Student: The target is histone-lysine N-methyltransferase EHMT1 from Portunus trituberculatus, possibly a single domain of it: MESSHPGNADELTGAMMKEKVTEELIIAVREGDEACMMLALTKDARPEVTVSNNAGKSECLVCIAATEGHDHLLPHLLQAGLSIEGGGTTDRTPLMLAAEKGHTLTVKALLTLGANSLKTDSGGKTVVVVTLVSRGYYR

The starting antibody Fv is: VH: EVQLLESGGGLVRPGGSLRLSCAASEFTFSDYRMVWVRQAPGKGLEWVSAIRSDGSTTYYADSVKSRFTISRDNSKNTLYLQMNSLRAEDTAVYYCARPIKYNSGTLELWGRGTLVTVSS VL: QSVLTQPPSVSAAPGQKVAVSCSGSSSIIELMPISWYQQLPGTAPKLLIYDNNKRPSGIPDRFSGSKSGTSATLGITGLQTGDEADYYCGTLDPINRATVFGGGTRLTVL

The two are predicted to dock like this:
């Protein structure tokens, strides 16, 4: 066992730190903490990470920010390379998620940043239909 | 010291082709999205094309779409721009640029540029 | 067309201060962070300011950035003849995933 051993201390320490700062990024995005989010990104956190939701689907950080109503995070997440239309295995767009939760300023920010209000979920429903169903006006 | 060095510029007739290269050194090239920006003589900066760090996705300005192809070879730390069907309007200094990691809209490192002249 | 508009030129005397403006549609410049680039004659551009008001290492603090509403501003104090250059603002176009540049501002130090 010598210098060619995989997982030498520097590489393993780097991988563990990247995973740790990526968890810090997820927490910062959930809490709407812009300073902590930017710090985690500067420390090389992985912005493309996805997180499981209660339905067993995965959601990207833009989806999480939209669900929680943290519109102030959106420009930085887009700069980090994330899509305004979201990601992961969820069939809901960030626009749908913000609208379902009634986050009016986040809906406005998403539309201003180019979110497509005509996109449909897996059931063919647009953001208008998704919002009306969630508020009990349609099924 | 981190560097980007463009090459492959020159004089070419309208309708011709040219391939630009950008050699990267002293940083982990495969970690970064890469960008081409051009500047016509006496004019401003114009974004041309970008490619993801793994090469999986490419983006083009409308003015060059279908005529230019961006590519990369991460094993050689080299970015490429294949330019076909060249027009006089493509005459410019072409820069390769590296964005800030995780800030794809901000171009932190620039090469010195290579001149492409399209003239009959 | 560029969504970012800059005056074509500004001038000031050595030792003075100057501001270079960058304006655009309310949707992009209001929400997206702005960067600034300096291009000295005959050279490649260099990043001066990112995230509206942050300086990369090696950029002196007499260069500053700010953004208010639909307008961003590059401030330069203690002007030196070596500051004579073209200055560009830039931002991410989140729809097209492209860097968008302003038209550039020529600074003359008289």
């Amino acid at each position: 066992m010598e210098s060619s051993h995989p997982g030498n201390a520097d590489e393993l320490t780097g991988a563990m730190m990247k995973e740790k700062v990526t968890e810090e990024l997820i927490i910062a995005v959930r809490e709407g903490d812009e300073a902590c989010m930017m710090l985690a990104l500067t420390k090389d956190a992985r912005p493309e990470v996805t997180v499981s939701n209660n339905a067993g689907k995965s959601e990207c950080l833009v989806c999480i920010a939209a669900t929680e109503g943290h519109d102030h995070l959106l420009p930085h997440l887009l700069q980090a390379g994330l899509s305004i239309e979201g990601g992961g295995t969820t069939d809901r767009t960030p626009l749908m998620l913000a609208a379902e939760k009634g986050h009016t300023l986040t809906v406005k920010a998403l539309l201003t940043l180019g979110a497509n209000s005509l996109k449909t979920d897996s059931g063919g429903k647009t953001v208008v239909v998704v919002t009306l169903v969630s508020r009990g006006y349609y099924r | 010291e981190v560097q980007l060095l463009e090459s492959g510029g020159g004089l070419v007739r309208p309708g011709g082709s040219l391939r630009l290269s950008c050699a990267a050194s002293e940083f982990t090239f495969s970690d970064y999205r890469m960008v081409w920006v051009r500047q016509a003589p006496g004019k401003g900066l114009e974004w041309v094309s970008a490619i993801r760090s793994d090469g999986s996705t490419t983006y083009y300005a409308d003015s060059v779409k279908s005529r230019f192809t961006i590519s990369r070879d991460n094993s050689k730390n080299t970015l490429y721009l294949q330019m076909n069907s060249l027009r006089a309007e493509d005459t410019a200094v072409y820069y390769c640029a590296r964005p800030i990691k995780y800030n794809s809209g901000t171009l932190e490192l620039w090469g010195r540029g290579t001149l492409v002249t399209v003239s009959s | 067309q560029s969504v970012l508009t800059q005056p074509p030129s500004v001038s000031a005397a050595p030792g003075q201060k100057v501001a270079v403006s960058c304006s655009g549609s309310s949707s992009i410049i209001e929400l997206m962070p702005i960067s600034w680039y300096q291009q000295l004659p005959g050279t490649a551009p260099k990043l001066l300011i990112y995230d509206n008001n942050k300086r990369p290492s090696g950029i002196p603090d007499r260069f500053s950035g700010s953004k208010s509403g639909t307008s961003a501003t590059l401030g330069i104090t203690g002007l030196q003849t070596g500051d004579e250059a073209d200055y560009y603002c830039g931002t991410l176009d989140p729809i097209n995933r492209a860097t968008v540049f302003g038209g550039g501002t020529r600074l003359t130090v008289l």

Tutor: Every structure and binding effect we discuss is computed, not measured.

Student: I number each chain sequentially, marking the binder's heavy and light chains H: and L: and leaving target residues unprefixed. The first step is H:N103Y/L:L92Q. H:N103 hydrogen-bonds to Q79, and L:L92 rests against it. Is this predicted to help or hurt binding?

Tutor: It hurts badly in the prediction, and no reliable bound structure emerges. Both changes alter the surroundings of Q79, so bulkier tyrosine or more polar glutamine may spoil the fit there.

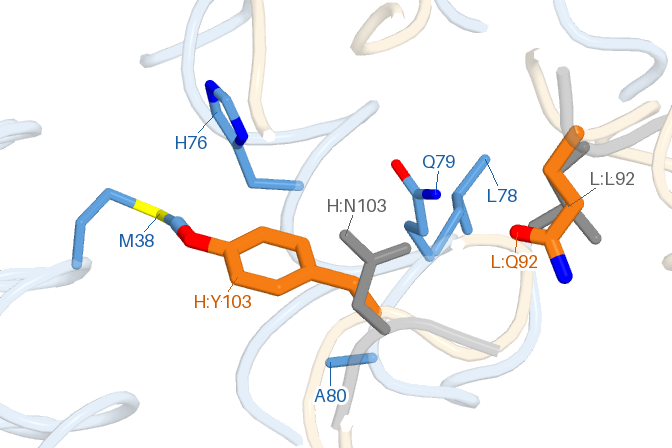
H:N103Y/L:L92Q near Q79 and A80, with old side chains gray, new ones orange and target residues blue. The close-ups each come from a single predicted structure, whose polar contacts are dashed; the text goes by what most predictions agree on, which may be fewer bonds.

Student: In H:Y102M/L:P33L, the tyrosine grazes L41, Q79 and A80, and the proline lies against Q79. Should affinity rise or fall?

Tutor: It is expected to fall sharply, with the docking uncertain. Losing the aromatic ring could matter, as could leucine's fit beside Q79.

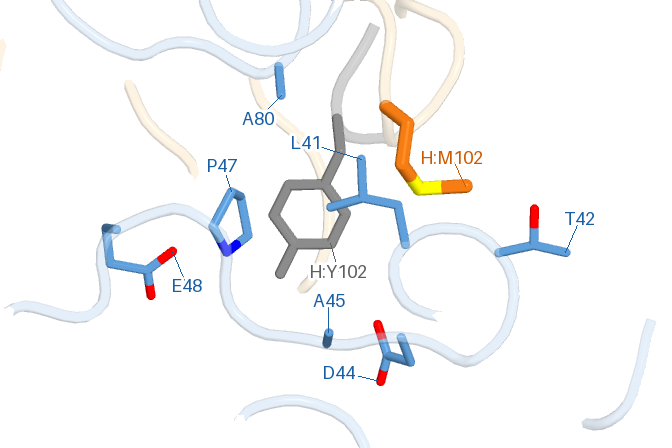
H:Y102M with L41, D44 and A80.

Student: H:Y102I/H:S104K changes that tyrosine and a serine that hydrogen-bonds to the Q79 backbone, partly through its own backbone. Does the variant hold on more tightly?

Tutor: Seemingly not; its predicted grip loosens greatly, and its placement is unclear. Lysine lacks serine's short hydroxyl side chain and may crowd this close approach, though isoleucine could also contribute.

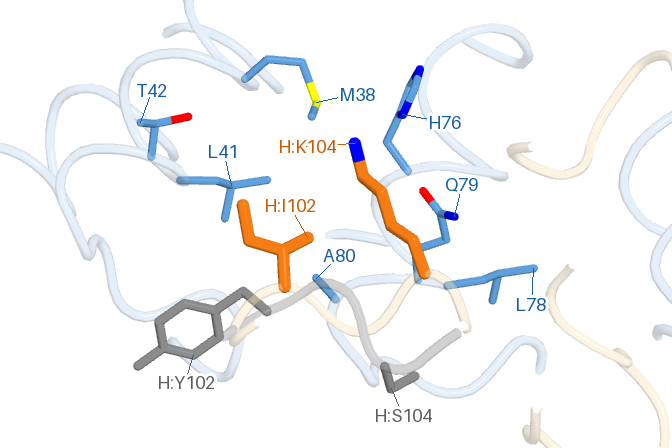
H:Y102I/H:S104K laid onto the earlier design's pose, near L41 and Q79.

Student: In L:S27T/L:L31H, both original residues touch T112, and the leucine also meets L113. Is it an upgrade over the current lead?

Tutor: No, it is a large predicted downgrade, without a trustworthy pose. Polar histidine may suit the greasy L113 less well, or threonine's added methyl may be unwelcome.

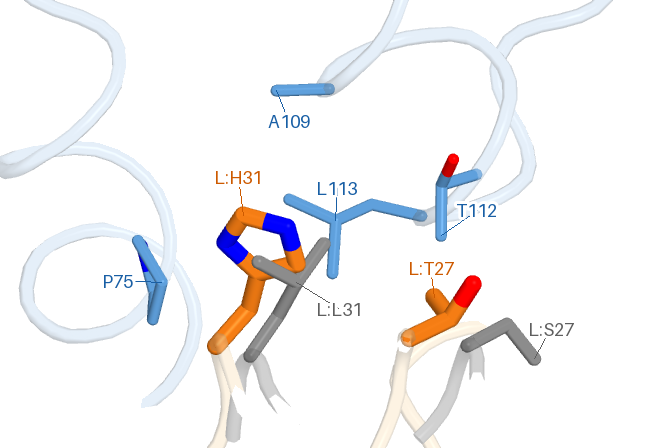
L:S27T/L:L31H laid onto the earlier design's pose, beside T112 and L113.

Student: L:S27T/L:P94F changes the serine by T112 and a CDR-L3 proline resting on L78. Beneficial, detrimental or neutral?

Tutor: Strongly detrimental, as modelled, and no convincing complex forms. Proline may hold the loop in shape, but this step shares L:S27T with the last, so the blame is unclear.

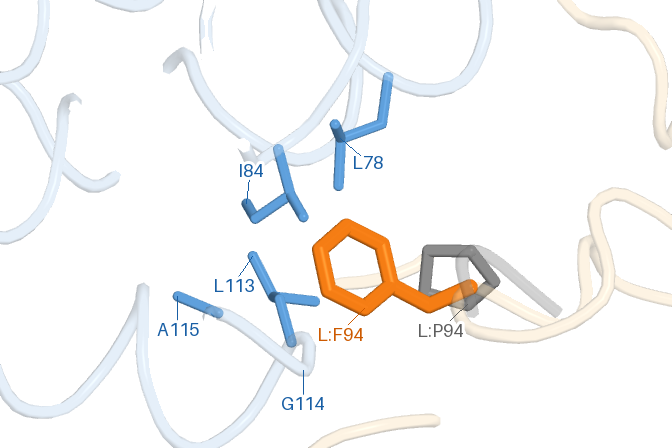
L:P94F laid onto the earlier design's pose, near L78 and L113.

Student: H:T106R/L:P94E replaces the same proline, along with a threonine that has no lasting target contact. Help or hurt?

Tutor: It is predicted to hurt greatly, leaving the binding mode unresolved. Glutamate would put a charge against hydrophobic L78, which is usually costly. Arginine's part is unknown.

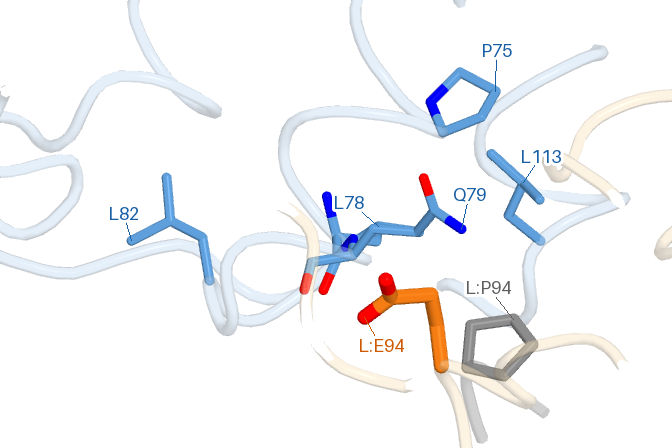
L:P94E laid onto the earlier design's pose, near L78 and L113.

Student: H:Y102L/H:N103T changes neighbours in CDR-H3, one brushing L41, Q79 and A80, the other hydrogen-bonded to Q79. Affinity-enhancing or reducing?

Tutor: It is expected to be strongly reducing, with no dependable pose. Threonine is polar but may not reach as asparagine's amide does, and the tyrosine ring is gone too.

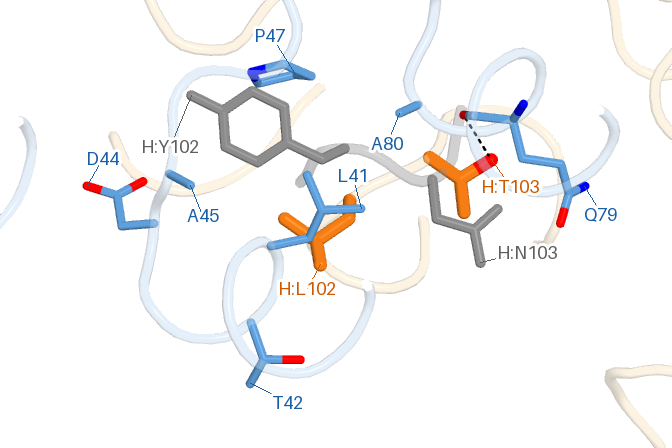
H:Y102L/H:N103T with L41, Q79 and A80.

Student: H:Y102W/L:M32F enlarges that lightly touching tyrosine and replaces a methionine nestled against P75 and L113. Is the hold tighter?

Tutor: Apparently not; the modelled hold is much weaker and the arrangement uncertain. Flexible methionine can adapt to a surface where a rigid ring may clash, and tryptophan may be too large.

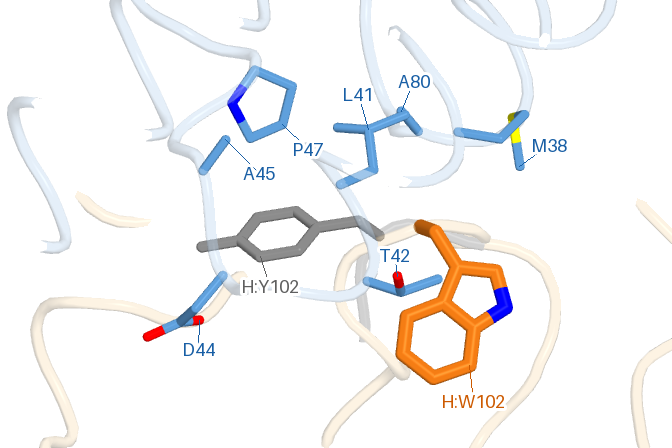
H:Y102W with M38, L41 and A80.

Student: H:Y102K/L:R97F changes the tyrosine again, plus an arginine that touches G81 and hydrogen-bonds to the L78 and G81 backbones. An upgrade?

Tutor: No, a steep downgrade in the prediction, with no settled pose. Phenylalanine brings bulk without hydrogen bonding, while lysine puts a charge near L41. Either could be responsible.

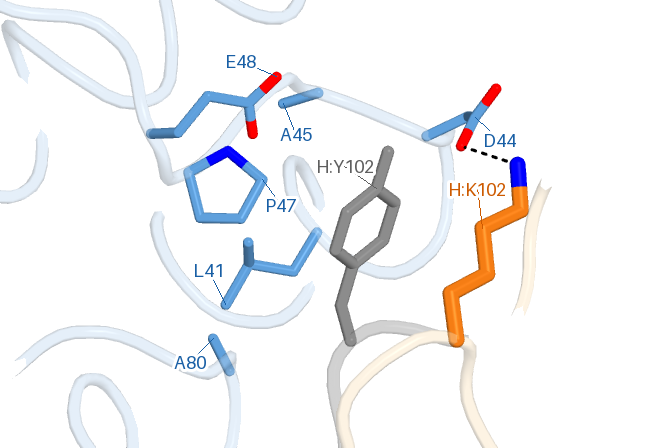
H:Y102K with L41, D44 and E48.

Student: L:S27G/L:R97T shortens the serine touching T112 and that arginine bonded to L78 and G81. Which label fits?

Tutor: Beneficial, by prediction, and it becomes the current lead. L:G27 only skims T112, and L:T97 only skims G81, so the arginine's hydrogen bonds are dispensable in this pairing. Contacts alone don't explain the gain; smaller residues may let the loops settle better. In this lead, H:Y102 lies against M38, and L:P94 also meets L113.

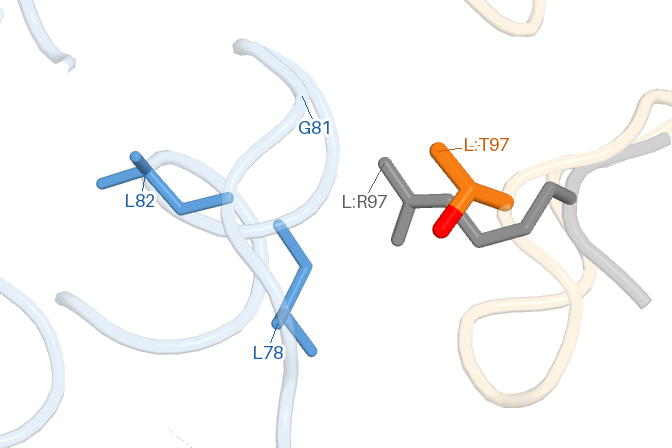
L:R97T with L78, G81 and L82.

Student: From there comes H:R52T/L:P94F. The arginine hydrogen-bonds to the G81 backbone, and the proline contacts L78 and L113. Does it help or hurt?

Tutor: It hurts severely in the model, and the docking is unreliable. Threonine probably cannot reach G81. L:P94F has now fared poorly with different partners, which casts suspicion on it without isolating it.

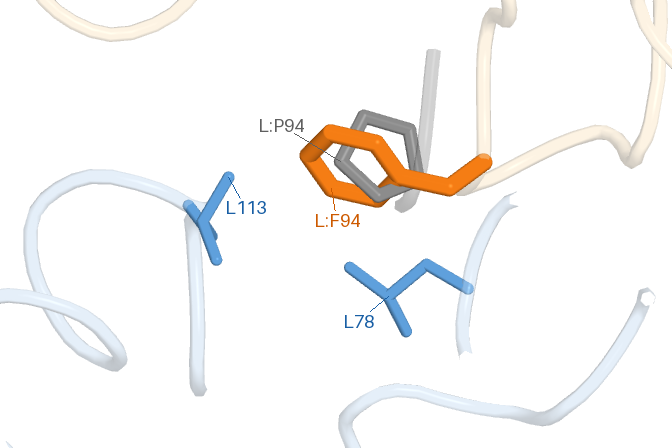
L:P94F with L78 and L113.

Student: H:S104P/L:I95L changes the serine bonded to the Q79 backbone and an isoleucine against G114. What is expected of affinity?

Tutor: A large predicted drop, with no credible pose. Proline has neither a backbone NH nor a hydroxyl to donate a hydrogen bond, making it a likelier culprit than the conservative leucine.

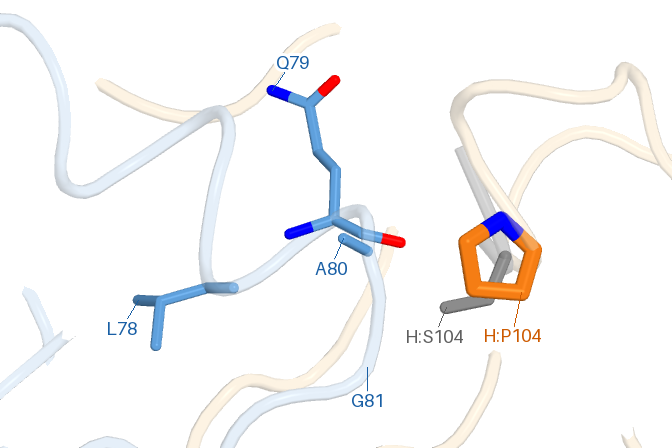
H:S104P with L78, Q79 and A80.

Student: In H:Y102L/L:L31D, the tyrosine rests on M38 and the leucine on T112 and L113. Does this grip more tightly?

Tutor: Seemingly not; the predicted grip is far looser. H:L102 meets L41 instead, and L:D31 keeps only L113. H:N103 loses its fit against Q79, and L:P94 leaves L113. A new H:R52 salt bridge to E48 and closer contact between L:T97 and G81 don't compensate. Aspartate's charge beside L113 is a plausible cost.

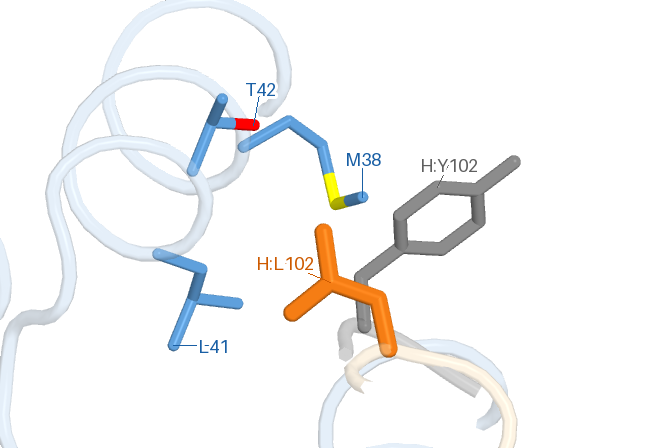
H:Y102L with M38, L41 and T42.

Student: H:D31P/H:Y59F removes an aspartate near the like-charged D44 and changes a tyrosine that brushes G81. Does it beat the current lead?

Tutor: No, it is a predicted downgrade, though milder than the earlier ones. Neither new residue keeps steady target contact. H:Y102 moves from M38 to L41 and P47 and hydrogen-bonds to the A45 backbone. Removing repulsion should help, so perhaps proline distorts CDR-H1 or the lost hydroxyl matters.

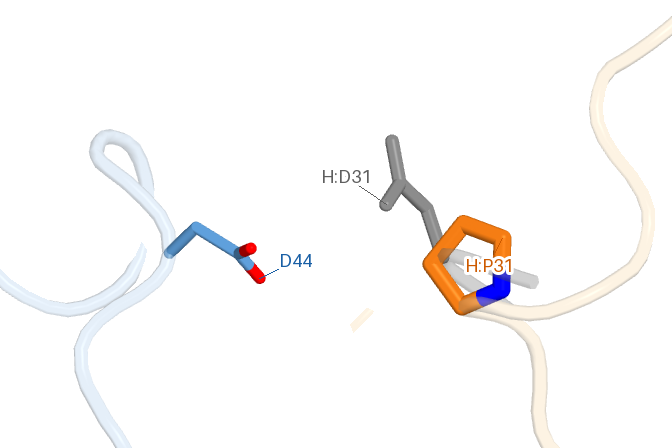
H:D31P with D44.

Student: H:R52M/L:G27L replaces the arginine bonded to the G81 backbone and the glycine skimming T112. Beneficial, detrimental or neutral?

Tutor: Highly detrimental, as computed. L:L27 does settle against T112, but H:M52 has no stable target contact. Methionine may be a poor substitute near acidic E48, or position L:27 may need to stay small.

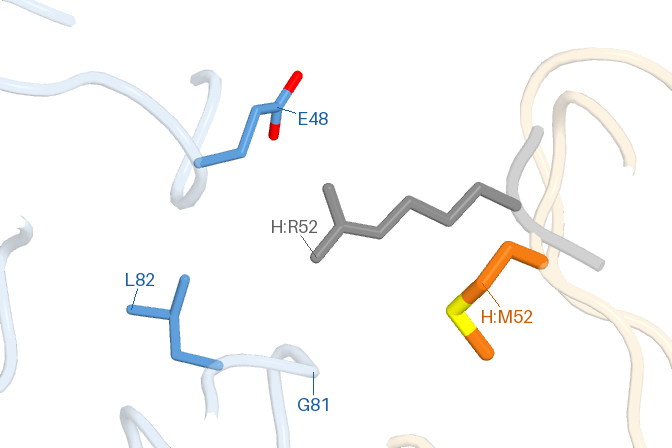
H:R52M with E48, G81 and L82.

Student: H:N103S/L:P94Y changes the asparagine against Q79 and the proline against L78 and L113. Help or hurt?

Tutor: The prediction is that it hurts greatly, with the pose in doubt. Serine may be too short for Q79. Every replacement of L:P94, aromatic or charged, accompanies a large loss, suggesting that its compact, rigid ring matters.

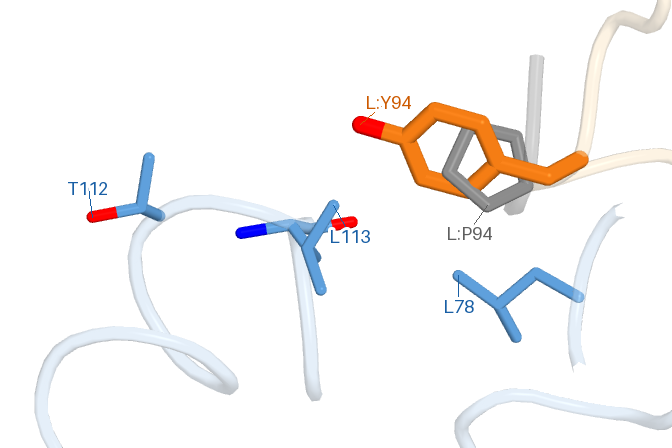
L:P94Y with L78, T112 and L113.

Student: L:L31Y/L:P33F puts aromatics in CDR-L1, where the leucine touches T112 and L113 and the proline touches Q79. Enhancing or reducing?

Tutor: It is expected to enhance affinity, and it becomes the current lead. L:Y31 keeps T112 and L113 and adds P75 and A109. L:F33 lies against H76 and Q79, and its backbone hydrogen-bonds to Q79. H:R33 gains contact with A80 and L:T97 with G81, while H:R52 loses its G81 hydrogen bond, so that bond seems nonessential. The rings probably cover the helical surface more fully than the smaller residues tried, though neither earns the credit alone.

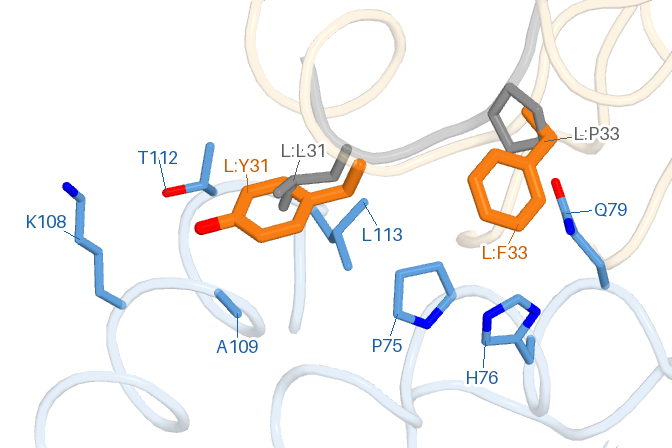
L:L31Y/L:P33F with P75, H76, Q79, A109, T112 and L113.

Student: Which design is best overall?

Tutor: This last one, carrying L:S27G/L:L31Y/L:P33F/L:R97T with the heavy chain unchanged. It has a confidently modelled interface and is predicted to bind far better than the start: VH: EVQLLESGGGLVRPGGSLRLSCAASEFTFSDYRMVWVRQAPGKGLEWVSAIRSDGSTTYYADSVKSRFTISRDNSKNTLYLQMNSLRAEDTAVYYCARPIKYNSGTLELWGRGTLVTVSS VL: QSVLTQPPSVSAAPGQKVAVSCSGSSGIIEYMFISWYQQLPGTAPKLLIYDNNKRPSGIPDRFSGSKSGTSATLGITGLQTGDEADYYCGTLDPINTATVFGGGTRLTVL

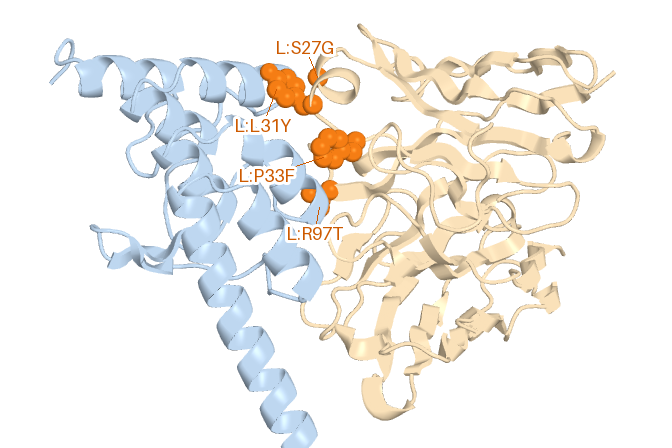
The final complex, with the target pale blue, the binder pale orange and side chains that differ from the start as orange spheres.

Student: So what does this target want from a binder?

Tutor: The predictions favor surrounding Q79, with small, polar H:S104 bonding to its backbone and H:N103, L:F33 and L:L92 fitted against it. They favor broad, largely nonpolar cover of the helical patch of P75, L78, A109, T112 and L113, supplied by aromatic L:Y31, flexible L:M32 and compact L:P94, with L:I95 beside G114. Small residues suit L:27 and L:97. On the heavy chain, the best design keeps H:Y102 against M38 and L41, H:R33 bonded to the A80 backbone, a salt bridge from H:K101 to D44, and H:R52 beside E48.

They argue against charge at L:31 or L:94, bulk or proline at H:104, and replacing L:P94, H:R52, H:Y102 or H:N103. Since every change comes paired with another, these preferences remain inferences.